Mutating a minibinder against a bacterial HPt domain-containing protein

Target sequence: MTDHTDYTHYIEDNTEFITPPNIIKSKVGHGGIPEERLRKCQEFIESNTIDFKPYAEEHLNNINGILKLSQGTKSDDSKKEYLEEISQNIMQLKASGSMFGFHAVTQIADTVLNFVERATTVNDDLYKIIESHNACLTLVLSQNIKGNNVKKINVLTNELYDAIDRYENKYTDHE

Starting binder, 75 residues: MKKLSKKQRKYIREAIYNDHDFFLKILIEFLPNLKDVDIDIQIIYDFDTGIATFIATFKSKIKDETKNITMTIKL

Predicted structure:
Amino acid sequence: MTDHTDYTHYIEDNTEFITPPNIIKSKVGHGGIPEERLRKCQEFIESNTIDFKPYAEEHLNNINGILKLSQGTKSDDSKKEYLEEISQNIMQLKASGSMFGFHAVTQIADTVLNFVERATTVNDDLYKIIESHNACLTLVLSQNIKGNNVKKINVLTNELYDAIDRYENKYTDHE
Amino acid sequence: MKKLSKKQRKYIREAIYNDHDFFLKILIEFLPNLKDVDIDIQIIYDFDTGIATFIATFKSKIKDETKNITMTIKL
Repeated sequence: MTDHTDYTHYIEDNTEFITPPNIIKSKVGHGGIPEERLRKCQEFIESNTIDFKPYAEEHLNNINGILKLSQGTKSDDSKKEYLEEISQNIMQLKASGSMFGFHAVTQIADTVLNFVERATTVNDDLYKIIESHNACLTLVLSQNIKGNNVKKINVLTNELYDAIDRYENKYTDHE
Repeated sequence: MKKLSKKQRKYIREAIYNDHDFFLKILIEFLPNLKDVDIDIQIIYDFDTGIATFIATFKSKIKDETKNITMTIKL
């Protein structure tokens, strides 16, 4: 586990340079650079050969659990904290989706993340939107929908985006 | 940089930390027990594009040789 206080940050113009703590250590011996293993590592990163599904499902399960916790509390401060935790999991789904060729995951997560960042009220309508987000991603993962093959999920994504529009018409800044 | 809210900057930073952990898991899985190799990791985030680049640089201690592994993520 990496302590994020050990990261160093340097910003120049529109770029942030981040140096994490170095926890990969090399031993003394006869080795050199294992070029074949580096090449395979790079191919793995580029080819999406990691099974994305268990990784993504961990985040979806976290969101579902946090939703239940949020529904079980009356504290507005706690609901806001839970929403931030949900947002962190959605951000990970957005980021990892594109890495593994699940562009629909990234698109859906990006849309909902931007919406959640605008939301100021945690209520049942917000919960339904987040649940719909999870349903869309679960369908994408269960049917292994990669790239831009969005026709299979259009009904659910249209319902999700319509729900977001209704929420914003009902609750967001009318003054 | 001034276009991002404080909340957005927090989310981006947390995502970078988590993705660094993921990047490390990949590196450890494929490259256990490295010998005579210096390893440096740099993360570069472009605020205009939202692209984070994770670069692991491997420099041999015994040869004049350097190799990189790169992972890119749009945040």

The site combines the target's extended N-terminal segment with a helical surface. Binder strand 1 pairs with the target backbone at E16 and I18, and a binder loop follows target S26 to P34. Binder helix 1 and strand 3 cover hydrophobic target residues, including L38, F44, I45 and M99, while the start of helix 1 lies near target E84. All structures here are predicted, and every effect on binding is computed from the modelled interface rather than measured. The starting binder is the first lead.

1. Y11S+F47D+S60F lowers predicted affinity. The variant has no reliable placement on the target, so only the old contacts can be read. Binder Y11 in helix 1 rests on target S87, loop residue F47 covers target I11 and N14 to E16, and S60 in strand 2 meets target I33. An aspartate near target E16 could be repelled, and a phenylalanine could crowd target I33, but the effects cannot be separated.

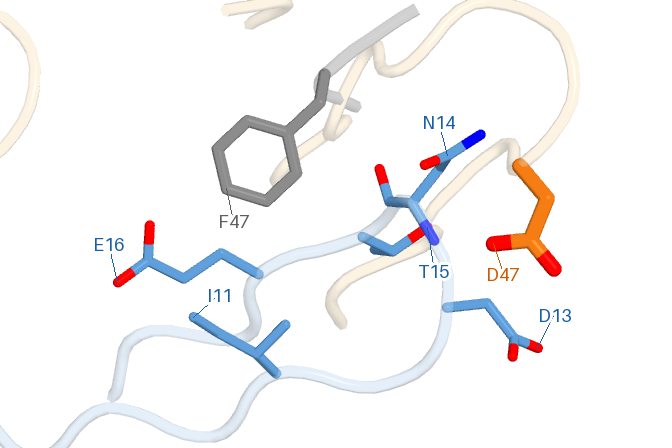
F47D near target I11, N14 and E16, overlaid on the earlier pose, with the old side chain gray, the new one orange and target residues blue. Dashes in these pictures mark polar contacts in a single prediction; only those that persist from model to model count as bonds in the text.

2. D19Y+L34Q+Q42N leaves computed binding about level. In binder helix 1, Y19 reaches target Q92, A95, S96 and M99 and adds hydrogen bonds, where aspartate hardly made contact. Loop residue Q34 loses the backbone bond to target K27, and the shorter N42 in strand 1 gives up bonds to target I18 and T19. Gains and losses may cancel, and the lead is unchanged.

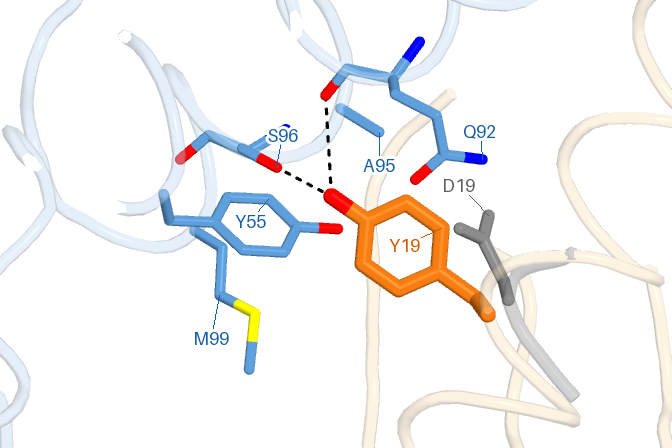
D19Y with target Q92, A95, S96 and M99.

3. I44V makes no real difference to predicted affinity. Both residues at this strand 1 position lie against target F17, so the extra carbon of isoleucine seems dispensable. The current lead keeps I44.

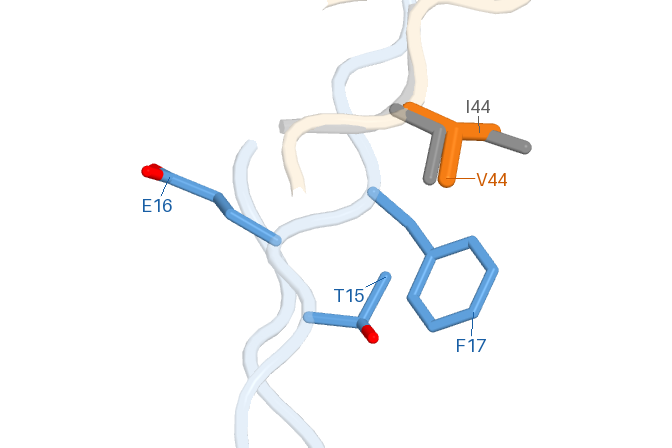
I44V with target T15, E16 and F17.

4. L27F is expected to be a weaker binder. Leucine in helix 1 contacts target I24, whereas the variant cannot be placed with confidence. Phenylalanine is also hydrophobic, so its larger, rigid ring is the likely difficulty. L27 stays.

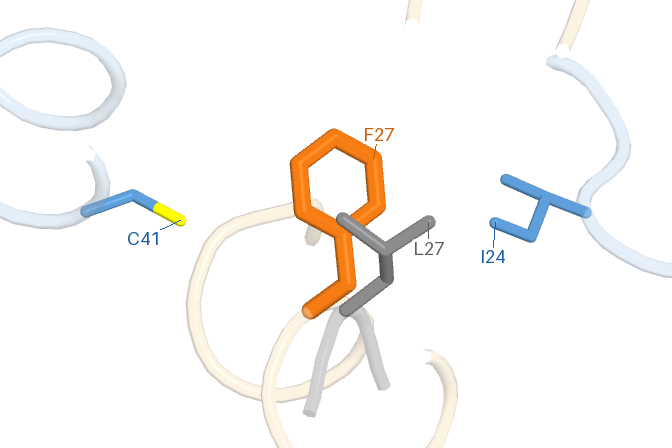
L27F with target I24 and C41.

5. I43F+K74E gives a predicted loss. Binder I43 in strand 1 pairs with the backbone of target I18 and sets its side chain against target I18 and P20. K74 in strand 3 only grazes target A95. The variant's binding mode is uncertain. A ring disturbing the paired strands is plausible, though the charge reversal may also contribute.

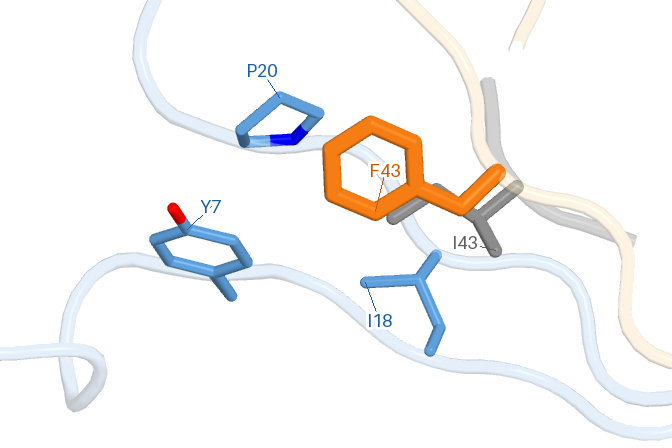
I43F with target Y7, I18 and P20.

6. With I69Y, computed binding goes down. Isoleucine in strand 3 fits against L38 and C41 on a target helix, and no dependable complex emerges with tyrosine. This nonpolar spot probably has little room for a long ring with a hydroxyl at its tip. I69 stays.

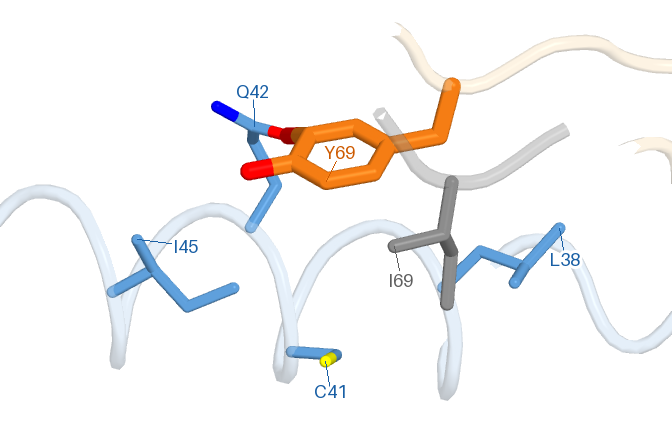
I69Y with target L38, C41, Q42 and I45.

7. H20Y raises predicted affinity. Histidine in helix 1 contacts target Y7 and P20 and hydrogen-bonds to Y7. Tyrosine gives up that bond but keeps both neighbours, extends to target P21 and bonds to its backbone. Aromatic rings sit well against proline, and the longer reach likely helps hold this target loop. Elsewhere, binder L34, D36 and I41 gain contacts with target S26, G31 and N22, respectively. This variant becomes the current lead.

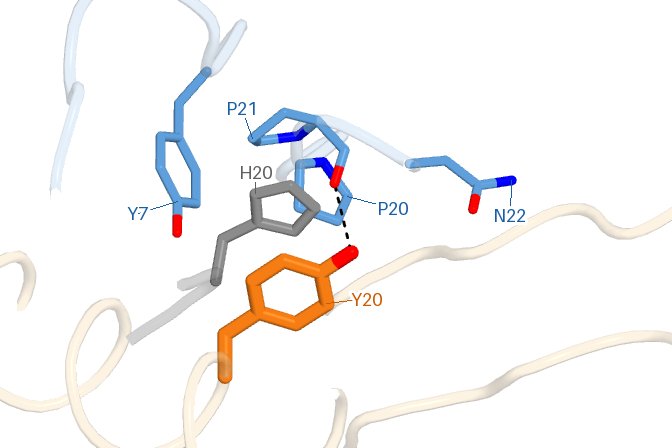
H20Y with target Y7, P20, P21 and N22.

8. R13K+I43H brings a large predicted loss. In the current lead, helix 1 residue R13 lies on target H9 and forms a salt bridge with target E16. Lysine keeps the charge but lacks the flat guanidinium group, while histidine at 43 brings a polar ring to target I18 and P20. Either could matter, and the modelled arrangement is too uncertain to say which.

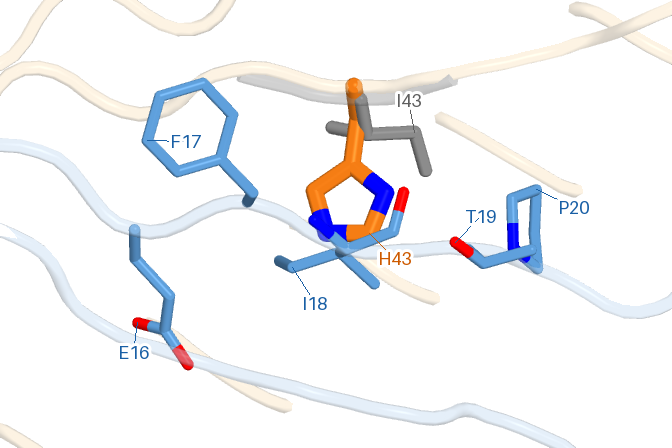
I43H near target I18, T19 and P20, overlaid on the earlier pose.

9. L27V+F47K is expected to bind about as well as the current lead. Binder V27 still reaches target I24. K47 retains its contact and backbone bond with target N14 but loses target I11, T15 and E16, while binder Q8 and Y11 pick up contacts on the target helices. The smaller aliphatic residue at 27 and the loss of the ring at 47 appear tolerable together. Neither is carried forward.

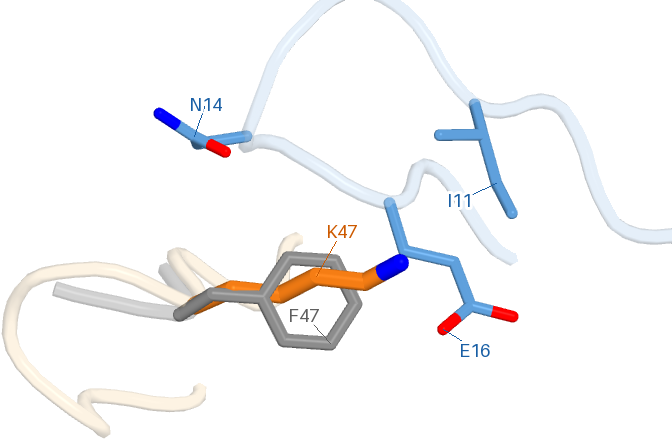
F47K near target I11, N14 and E16, with the old binder overlaid on the new pose.

10. L24Q+D48W gives a predicted gain. In helix 1, Q24 preserves leucine's contacts with target I23 and I24 and adds a hydrogen bond to the I23 backbone. Binder I28 now also meets target I23. Loop residue W48 remains against target N14 but loses aspartate's hydrogen bond. Glutamine plausibly suits a loop offering both nonpolar side chains and a free backbone group, though neither mutation is tested alone. Both enter the current lead.

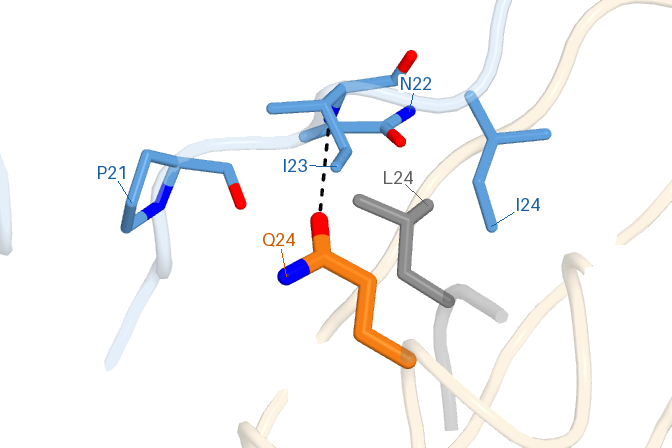
L24Q with target P21 to I24.

11. Y17G lowers computed binding. Tyrosine in helix 1 lies among target H4, Y7 and H9 and hydrogen-bonds to H9, whereas glycine scarcely reaches Y7. The bond from binder Q42 to target T19 also disappears. The ring likely anchors the target's N-terminal segment, and glycine may loosen the helix as well. Y17 stays.

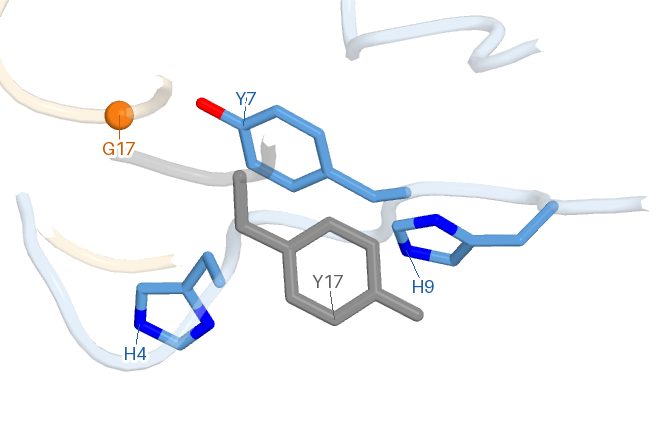
Y17G with target H4, Y7 and H9.

12. D19S leaves predicted affinity essentially where it was. Aspartate at this helix 1 position has no persistent partner, and serine only brushes target M99. Binder Y11 gains contact with target S87, Q88 and M91, while binder M71 loses target T49. These shifts bring no net benefit, and the lead is unchanged.

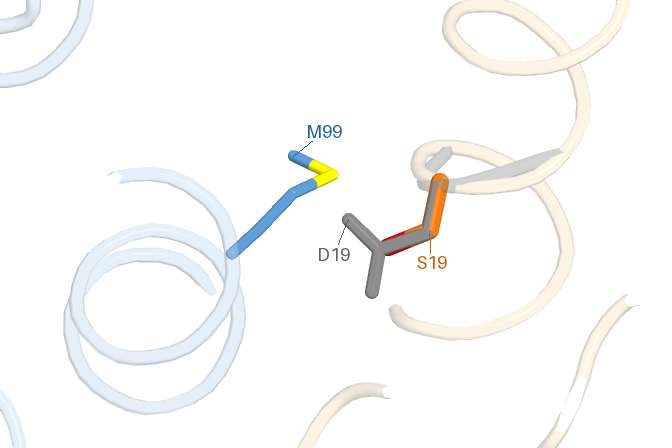
D19S near target M99, with the old binder overlaid on the new pose.

13. K25R+L27T+I43F is expected to be a much weaker binder. No trustworthy pose is available. Binder K25 in helix 1 has no regular target partner, so suspicion falls more on the other sites. Threonine puts a hydroxyl beside hydrophobic target I24, and phenylalanine again replaces the isoleucine facing target I18 and P20. Their separate effects are unknown.

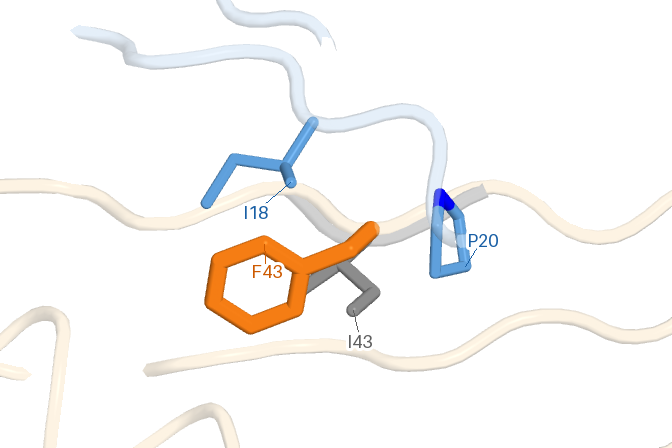
I43F near target I18 and P20, overlaid on the earlier pose.

14. With F30R+I43M, computed binding falls sharply. In helix 1, R30 still touches target C41 and F44 but loses target K40 and the backbone bond to target R37. It also brings positive charge toward those basic residues. M43 keeps the strand pairing and adds target Y7, although binder Y20 loses its packing against target P21. The contacts point more toward F30R, but methionine is not cleared.

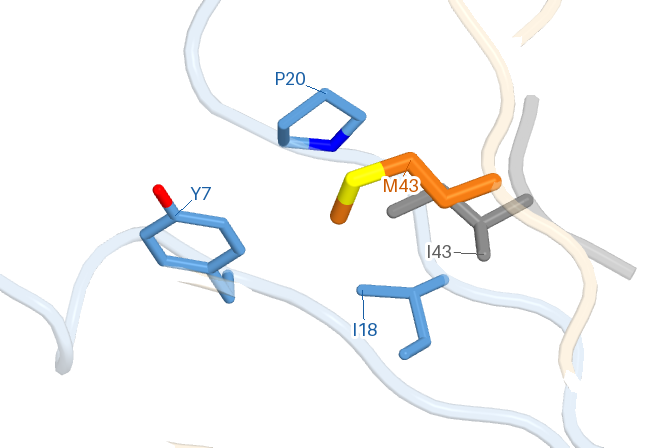
I43M with target Y7, I18 and P20.

15. Y20K+I44V+T70S produces a steep drop in predicted affinity. The complex is not reliably modelled. Lysine removes the binder ring that lies against target Y7, P20 and P21. I44V was neutral alone in the starting binder, and T70 in strand 3 bonds to target Q42 through its backbone, which serine could also do. Y20K is therefore the likeliest cause, by inference.

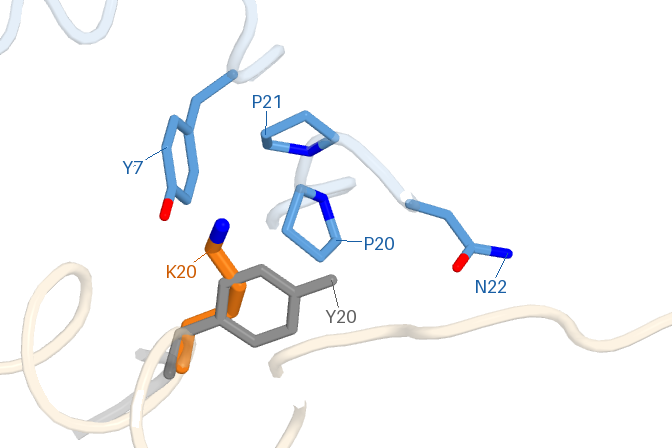
Y20K near target Y7, P20 and P21, overlaid on the earlier pose.

16. K25P+P32R results in a predicted loss. Binder position 25 has no lasting target contact with either residue, but proline can distort helix 1. In the following loop, R32 trades proline's packing against target R37 for a backbone hydrogen bond and brings like charges near each other. The contacts alone do not settle the cause, and both mutations are dropped.

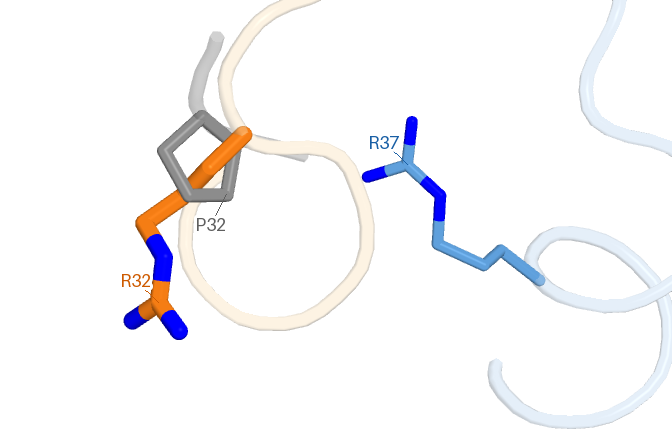
P32R with target R37.

17. R9L+Y11R+D19S gives a large predicted gain. All three lie in helix 1. Y11 has no consistent partner in the current lead, whereas R11 forms salt bridges with target E84 and E117 and lies along target S87, Q88 and M91. Nearby, binder K7 gains a salt bridge to target E84, and binder Q8 bonds to target E117. Position 9 is marginal as either arginine or leucine, and D19S was neutral alone. Arginine bridging the acidic pair is the most plausible explanation, although R9L may contribute. All three are carried forward.

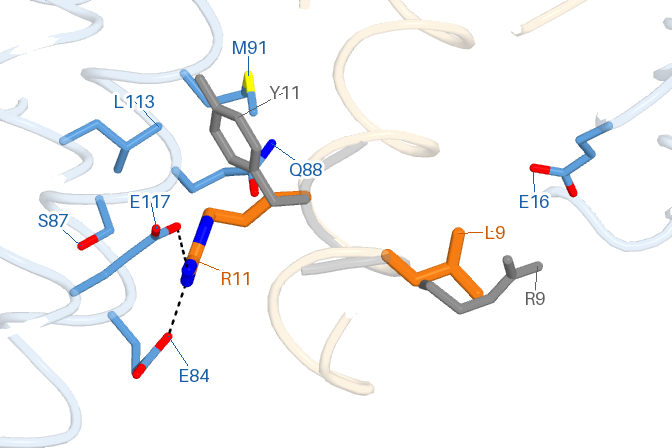
Y11R and R9L near target E16, E84, Q88, M91 and E117, with the old binder overlaid on the new pose.

The best design overall is variant 17, which carries R9L+Y11R+D19S+H20Y+L24Q+D48W relative to the start. Its modelled interface is confident, and its predicted affinity is much higher than that of the starting binder.

Final sequence: MKKLSKKQLKRIREAIYNSYDFFQKILIEFLPNLKDVDIDIQIIYDFWTGIATFIATFKSKIKDETKNITMTIKL

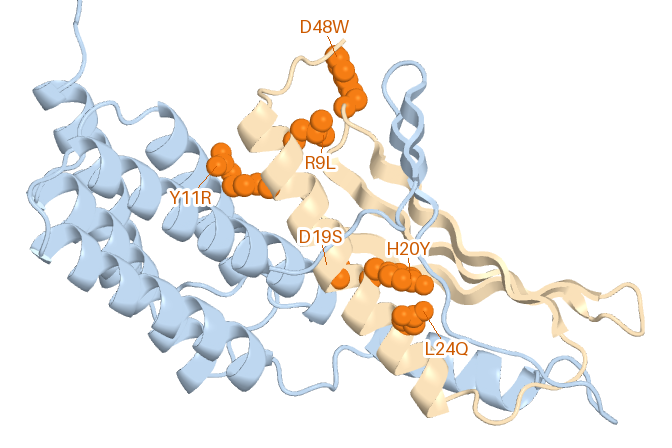
The final complex, with the target pale blue, the binder pale orange and side chains that differ from the start as orange spheres.

Against this target, the predictions favor aromatic residues that hold the N-terminal segment: tyrosine at binder position 17 for target H4, Y7 and H9, and at 20 for target Y7, P20 and P21. They also favor arginine at 11 between target E84 and E117, and glutamine at 24 beside the target I23 backbone, though both arrive with other mutations. The hydrophobic contacts appear to need compact aliphatic side chains: leucine or valine at 27, isoleucine at 69 and probably isoleucine at 43, where every replacement occurs in a variant with lower predicted affinity. The strand pairing with target E16 and I18 and the binder F30 contact with target F44 look worth preserving, while binder positions 19, 44 and 47 allow some variation.

The predictions argue against large rings at binder positions 27 and 69 and against removing the ring at 17. More tentatively, they disfavor lysine at 20, rings at 43, proline within helix 1 and added positive charge near target R37 and K40.